# Editing a minibinder against an antitoxin Xre-like helix-turn-helix protein

The target, an antitoxin Xre-like helix-turn-helix domain-containing protein from Gammaproteobacteria: MSATLQVAAFSKDQCTTGLRAAVNILDKWQATTEQACRILRISRSTHARAKLRNADWSVSLDPDQMQRISFILNIHAALRLIFDNPENTYGFPGMPNHNEFFNGRSPLEVMAQGDMISLYETFRRIDSLRGAQW

The starting binder, 71 residues long: MSDDDDDDDDDDEIYQGMDGETFLALLRDGFRYVGSRFREEDAEALMRRILRHIDPDSPLARALLAAARRQ

Backbone model:
Amino acid sequence: MSATLQVAAFSKDQCTTGLRAAVNILDKWQATTEQACRILRISRSTHARAKLRNADWSVSLDPDQMQRISFILNIHAALRLIFDNPENTYGFPGMPNHNEFFNGRSPLEVMAQGDMISLYETFRRIDSLRGAQW
Amino acid sequence: MSDDDDDDDDDDEIYQGMDGETFLALLRDGFRYVGSRFREEDAEALMRRILRHIDPDSPLARALLAAARRQ
Repeated sequence: MSATLQVAAFSKDQCTTGLRAAVNILDKWQATTEQACRILRISRSTHARAKLRNADWSVSLDPDQMQRISFILNIHAALRLIFDNPENTYGFPGMPNHNEFFNGRSPLEVMAQGDMISLYETFRRIDSLRGAQW
Repeated sequence: MSDDDDDDDDDDEIYQGMDGETFLALLRDGFRYVGSRFREEDAEALMRRILRHIDPDSPLARALLAAARRQ
């Protein structure tokens, strides 16, 4: 690696804190355990441990998993800017969306396909709502 | 004052234990993936948006609101 990339510099504490945030967000979006695990590429046991918030537990995650966490946080931030209330902030990802990209699927269903492109494009579409009309 | 408590409580729980530097690093990380996969100039523009979000007044909402600075 050139002197540029420090992606592997996330400490266990940062991975753990980021994972807990992402899992909590997905739970508030009403993702099933299976959807959340596909989106973040984590095992069911890792998902369950992240939800327990036990101070004694920590985890190391690979760069792909951390980038998935990153996009969940970015989508949450965008939704918080778009919507004034929790019902919409946390309900929108589970609702069928008739935008051409979602094509009747919910944003959550698209993200649960498990590939990074679906996750990134979901973020792009949601982020664009702040500066453009639907 | 009390108008914001319910929304802030959710964010406090979600982001418990996360300082601003970690928050920014996490938000930024996915955009480096995009740069490695698609185009570096697109990723740089997105990363620049994220890096401008080191102002955590309304921590999460402000992080992406400042994305409006993209030029």

The target's site is mostly helical. It mixes nonpolar residues (Phe10, Ala21, Ile25, Leu73, Leu81, Phe123) with polar ones (Gln67, Ser70, Asn74, His76) and positive charges (Arg20, Lys28, Arg53, Arg80, Arg130).

Every structure here is modelled, and every effect on binding is calculated from those models, not measured. Each mutant is an edited copy of the template, the best binder so far.

## D29Q and Y33A

What happens when helix 2 gives up a charge and a ring?

Prediction: Computed binding goes up, and this mutant becomes the template. Asp29 touches target Phe10 and hydrogen-bonds to the backbone of target Gln67. Gln29 keeps both partners and adds packing against target Gln67 and Ser70, plausibly through its longer reach. Ala33 meets target Phe71, replacing tyrosine's contacts with Gln67 and Met116. The pose also shifts, and neither edit can be credited alone.

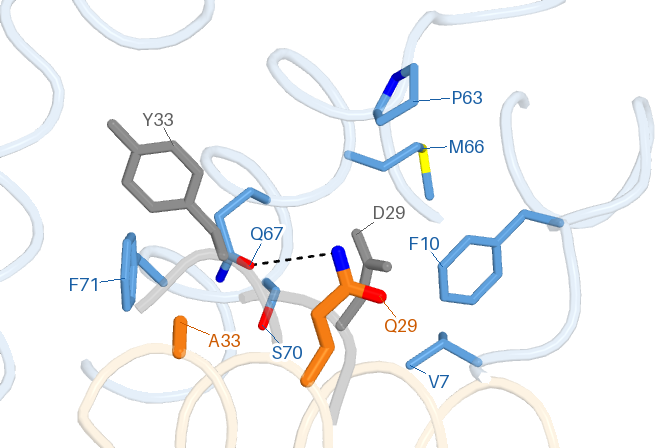
D29Q and Y33A near target Phe10, Gln67 and Phe71, with old side chains gray, new ones orange and target residues blue. Throughout, dashed lines are the polar contacts of just the one model drawn; the discussion ignores those that don't recur across predictions.

## Y15Q and L26V

How do two smaller side chains fare?

Prediction: The calculation strongly disfavors them. In the template, Tyr15 lies against target Ala21, Leu73 and His76, hydrogen-bonding to the histidine, while Leu26 nestles among target Phe10, Ser70 and Leu73. The mutant cannot be placed reliably, so lost nonpolar packing is only an inference.

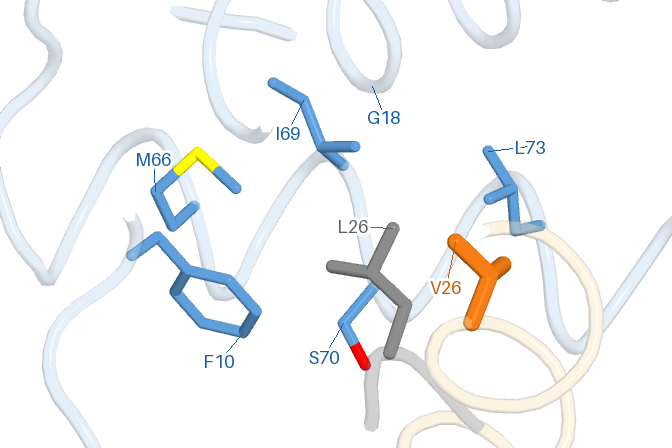
L26V, overlaid on the template's pose, near target Phe10 and Leu73.

## E13M, Q16Y and G30D

What follows from removing one acid, adding another and introducing a ring?

Prediction: Computed binding drops sharply, with no dependable pose. Glu13 loses the charge it pairs with target Arg53, which Gln16 only grazes. Gly30's backbone hydrogen-bonds to target Ser70, so aspartate may crowd a close approach.

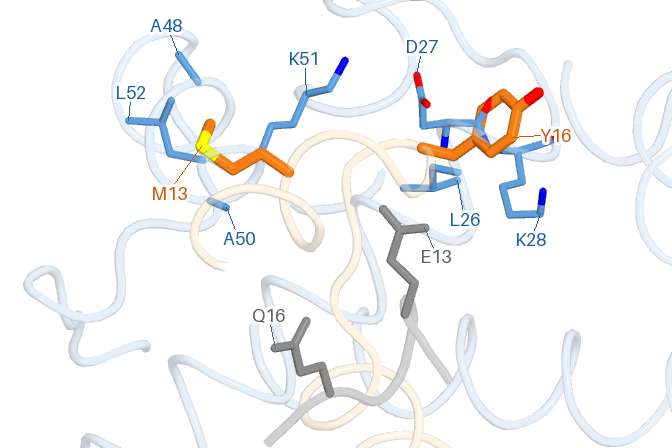
Q16Y and E13M, overlaid on the template's pose, with target Lys28, Lys51 and Leu52.

## F31R and R32F

Does the order of these neighbors matter?

Prediction: The swap is disfavored by the calculation. Phe31 contacts the target only lightly. Arg31 rests on target Phe123 and forms a salt bridge with Asp127, but repulsion from the target's nearby Arg130 may offset this. Position 32 has no stable partner either way, and binder Gln29 leaves target Phe10.

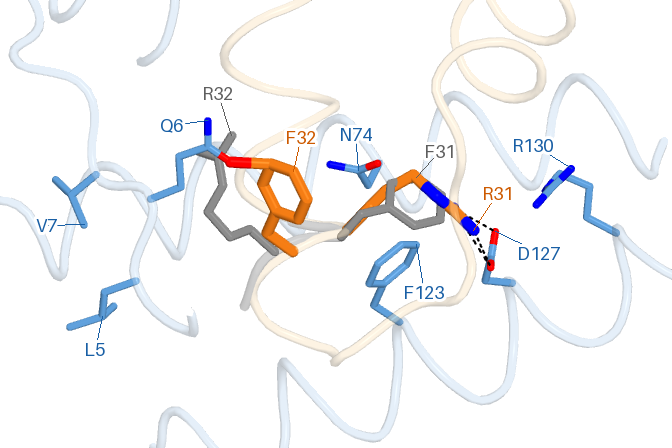
F31R and R32F with target Phe123, Asp127 and Arg130.

## D7T and D8G

What if the acidic loop sheds two charges?

Prediction: Computed binding is essentially unchanged, and the template stays. Contact with target Pro86 passes from Asp8 to Thr7, suggesting that neither acid is essential.

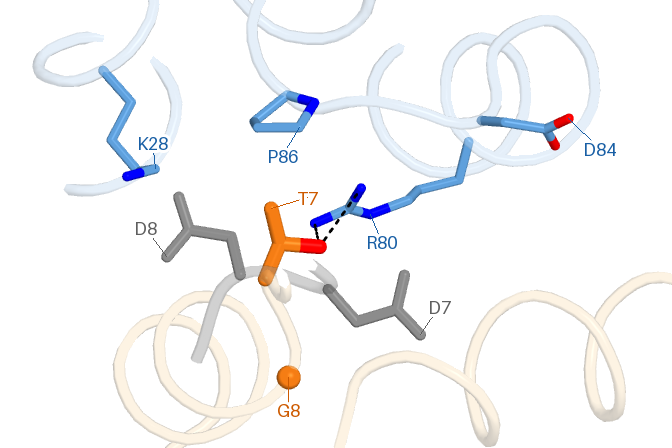
D7T and D8G near target Pro86.

## L46W

How is tryptophan received in helix 3?

Prediction: Computed binding goes down. Leu46 sits against target Ala77 and Leu81, whereas Trp46 trades Ala77 for target Arg130. Binder Asp7 and His53 gain contacts, but Gln29 loses its hydrogen bond to target Gln67. The bulky ring may nudge the wider interface out of line.

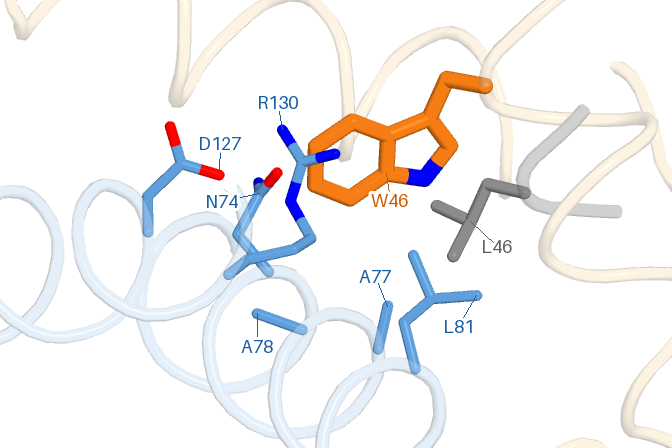
L46W near target Ala77, Leu81 and Arg130.

## I14E, R32L and V34F

What comes of a more charged helix 1 and a greasier helix 2?

Prediction: This mutant is heavily disfavored, and its placement is uncertain. The template's Ile14 fits among target Ala21, Ile25, Lys28 and Tyr90, where burying glutamate is probably costly. Val34 already meets target Tyr120, Phe123 and Arg124, so phenylalanine may lack room. Arg32 has no lasting contact to lose.

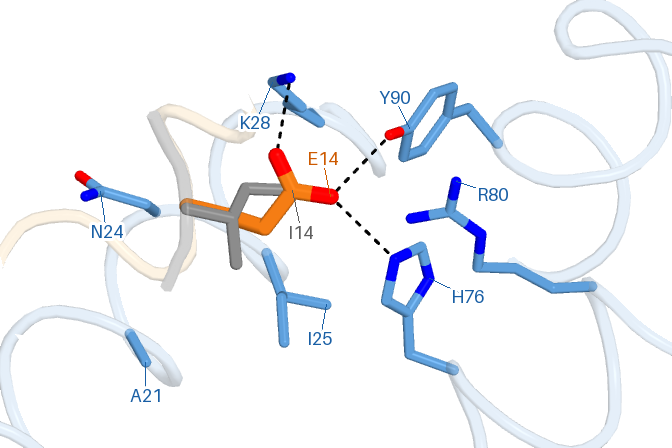
I14E near target Ala21, Ile25, Lys28 and Tyr90.

## E13D, T22G and L46G

What does shortening three side chains do?

Prediction: Computed binding falls steeply, and no trustworthy pose emerges. The edits shorten the acid paired with target Arg53, remove the threonine hydrogen-bonded to target Gln14, and delete the leucine covering target Ala77 and Leu81. The glycines may also destabilize their helices.

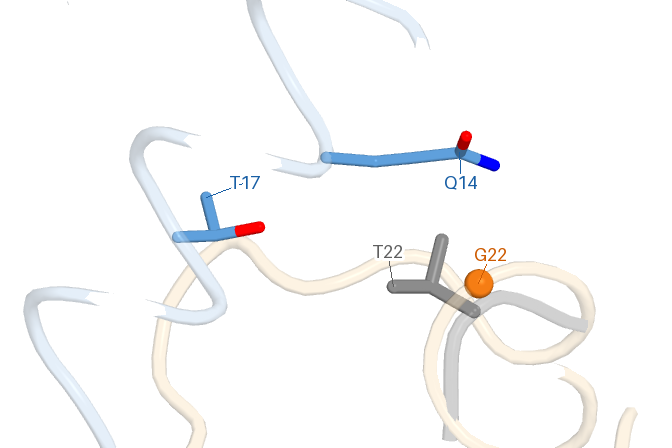
T22G near target Gln14 and Thr17.

## D8A, Q16E and L46I

How does relocating an acid while reshaping residue 46 turn out?

Prediction: The calculation favors this mutant, which becomes the template. Glu16 forms a salt bridge with target Arg53, which glutamine only brushes, a plausible but unisolated source of the gain. Ala8 scarcely reaches target Pro86, Ile46 keeps target Leu81 but not Ala77, and binder Asp10 loses its bridge to target Lys28.

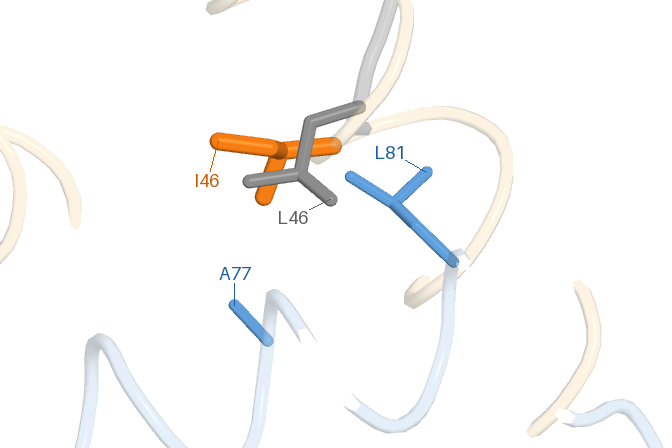
L46I beside target Ala77 and Leu81.

## I14Y, Y15W and H53Q

What happens with larger residues in helix 1 and an amide in helix 3?

Prediction: Computed binding goes far down, without a credible pose. Ile14 and Tyr15 both already lie against target Ala21 and His76, so larger rings may overfill that space. Tyr15's hydrogen bond and His53's contact with target Arg80 are also at stake.

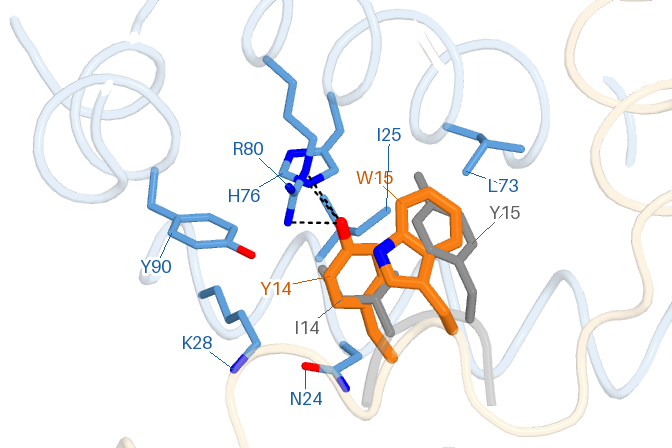
I14Y and Y15W near target Ile25, Leu73 and His76.

## A45R

Does a long, positive side chain here change anything?

Prediction: Computed binding rises, and the edit joins the template. Alanine and arginine alike only skim target Leu81. Binder Arg49 gains packing against target Arg80, while Tyr15 loses target Leu73. These contacts do not clearly explain the gain.

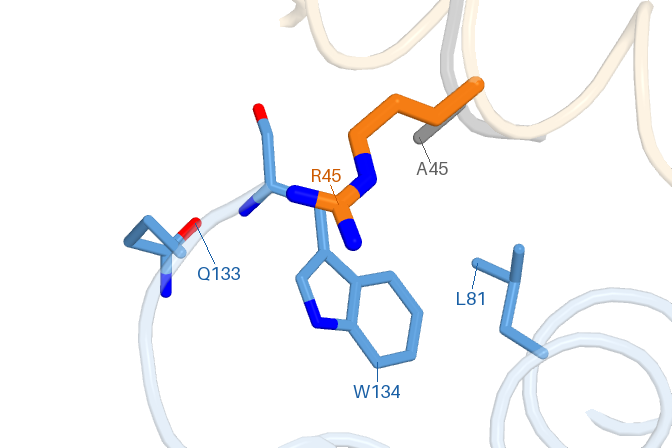
A45R with target Leu81, Gln133 and Trp134.

## V34A, R49E and I50T

How do two trims and a charge reversal fare?

Prediction: They are favored, and all pass into the template. Glu49 stays against target Arg80 and Leu81, giving up arginine's hydrogen bond to the Arg80 backbone and bridge to target Asp84. An acid may suit Arg80 better, though no mutant tests this alone. Ala34 retains target Tyr120 and Phe123, and Thr50 releases Arg80. Binder Phe31 and Ile46 gain packing, while Ile14 and Tyr15 lose some.

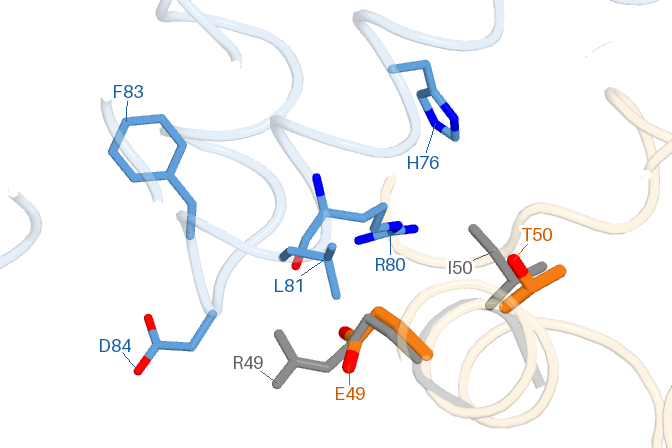
R49E and I50T near target Arg80, Leu81 and Asp84.

## F23L, L26I and F31Y

What do three conservative edits in helix 2 bring?

Prediction: Computed binding declines greatly. Leu26 contacts target Phe10, Ile69, Ser70 and Leu73, with backbone hydrogen bonds to Ser70 and Asn74. Ile26 exchanges Ile69 for target Met66 and loses the Asn74 bond. Tyr31 adds hydrogen bonds to target Asp127 and Arg130, Leu23 hardly engages, and binder Asp9 leaves target Arg80 and Pro86.

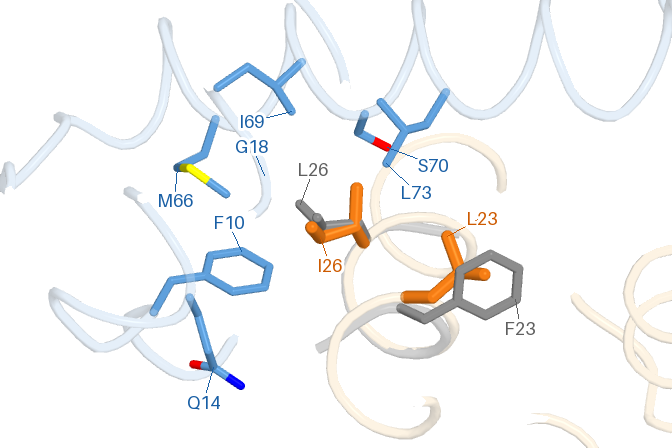
L26I and F23L near target Phe10, Ile69 and Leu73.

## L27F, R32A and D42Y

What results from two more rings and two fewer charges?

Prediction: The calculation strongly disfavors the mutant. Phe27 spreads onto target Leu73 and Ala77 but loses leucine's backbone hydrogen bond to target Asn74. Tyr42 replaces a salt bridge to target Arg130 with packing, and position 32 remains unengaged. Binder Tyr15 also loses its bond to target His76. Added packing apparently cannot repay these polar losses.

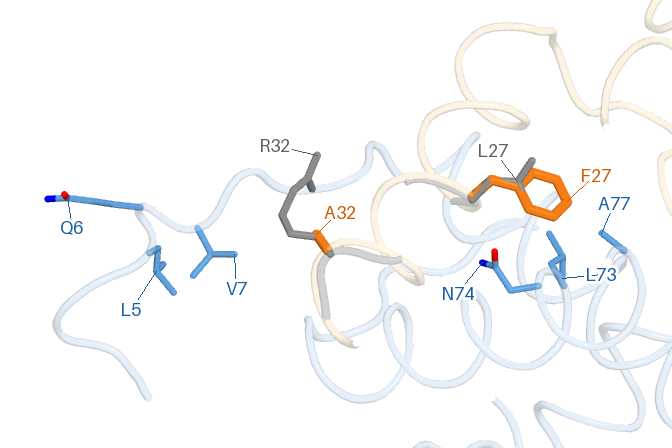
L27F and R32A with target Val7, Leu73, Asn74 and Ala77.

## L26I and F31Y

How does this pair behave with binder Phe23 retained?

Prediction: Computed binding is again far lower, so the drop does not require F23L. Ile26 loses target Ile69 and the Asn74 bond as before, while Tyr31 keeps phenylalanine's packing and hydrogen-bonds to target Arg130.

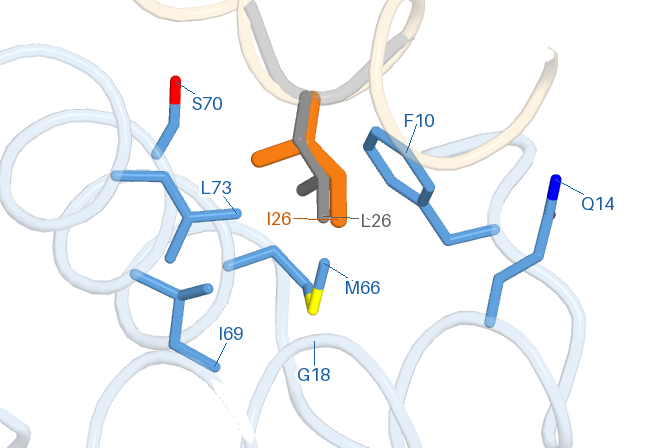
L26I near target Met66, Ile69 and Ser70.

## L26I and S36T

What if L26I comes with a loop edit?

Prediction: The pair is disfavored by a wide margin. Neither residue at position 36 holds a target contact, while Ile26 repeats its losses. Binder Tyr15 gains packing, but Asp9 and His53 lose hydrogen bonds to target Arg80.

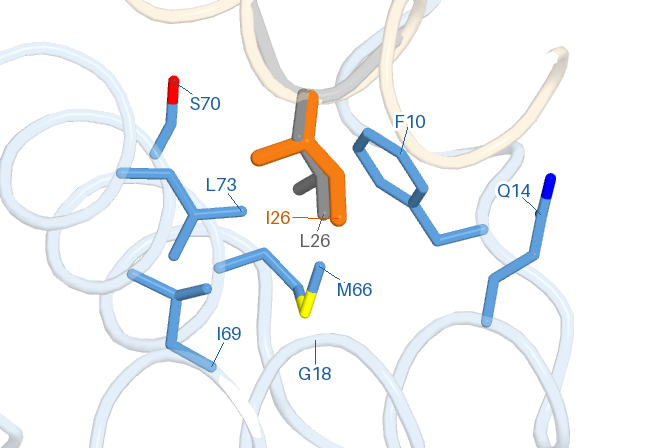
L26I with target Phe10, Ser70 and Leu73.

## L26I and E44A

And with a partner edit in helix 3?

Prediction: Computed binding goes down sharply. Position 44 has no steady partner before or after, binder Asp9 leaves target Arg80, and Ile26 again lacks target Ile69 and Asn74. Although never tested alone, L26I is the likely common cause. Isoleucine, like valine, branches next to the backbone, which may keep helix 2 from seating closely.

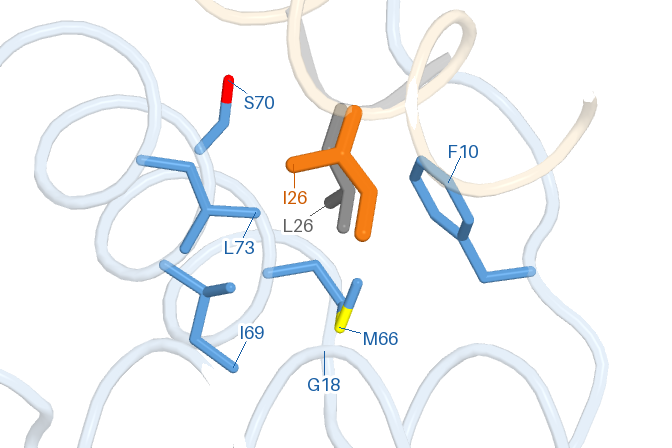
L26I beside target Phe10, Met66 and Ile69.

## What this target wants from a binder

The best design overall: MSDDDDDADDDDEIYEGMDGETFLALLRQGFRAAGSRFREEDAERIMRETLRHIDPDSPLARALLAAARRQ

It carries D8A, Q16E, D29Q, Y33A, V34A, A45R, L46I, R49E and I50T. Its interface is confidently modelled, and its computed binding is far above the starting binder's.

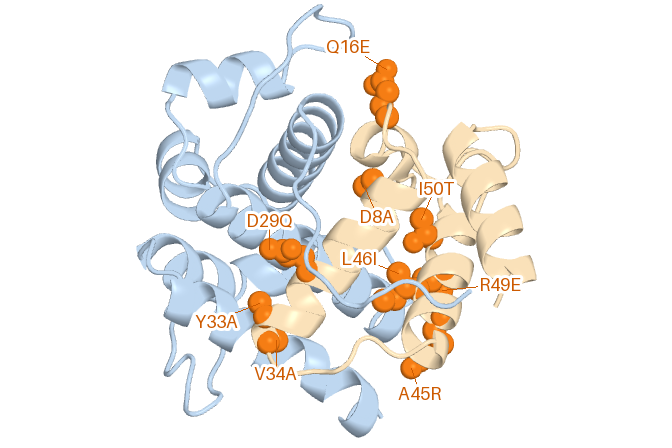
The final complex, target pale blue and binder pale orange, with side chains that differ from the start as orange spheres.

The predictions favor a helix 2 anchored by Leu26 among target Phe10, Ile69 and Leu73, with backbone hydrogen bonds to target Ser70 and Asn74. Gln29, Phe31 and small residues at 30, 33 and 34 complete that face. In helix 1, they favor nonpolar Ile14 and hydrogen-bonding Tyr15 near target His76, and in helix 3, a medium aliphatic residue at 46 and arginine at 45.

Around this core, the favored design sets acids beside target arginines: Asp9, Asp11 and Glu49 by Arg80, Glu13 by Arg53, Glu16 now by Arg20, and Asp42 by Arg130.

The predictions argue against valine or isoleucine at binder position 26, charge or bulk at 14, tryptophan at 46, new helical glycines, and trading polar bonds for aromatic packing. Most of these preferences are inferred from combined edits, so individual contributions remain uncertain.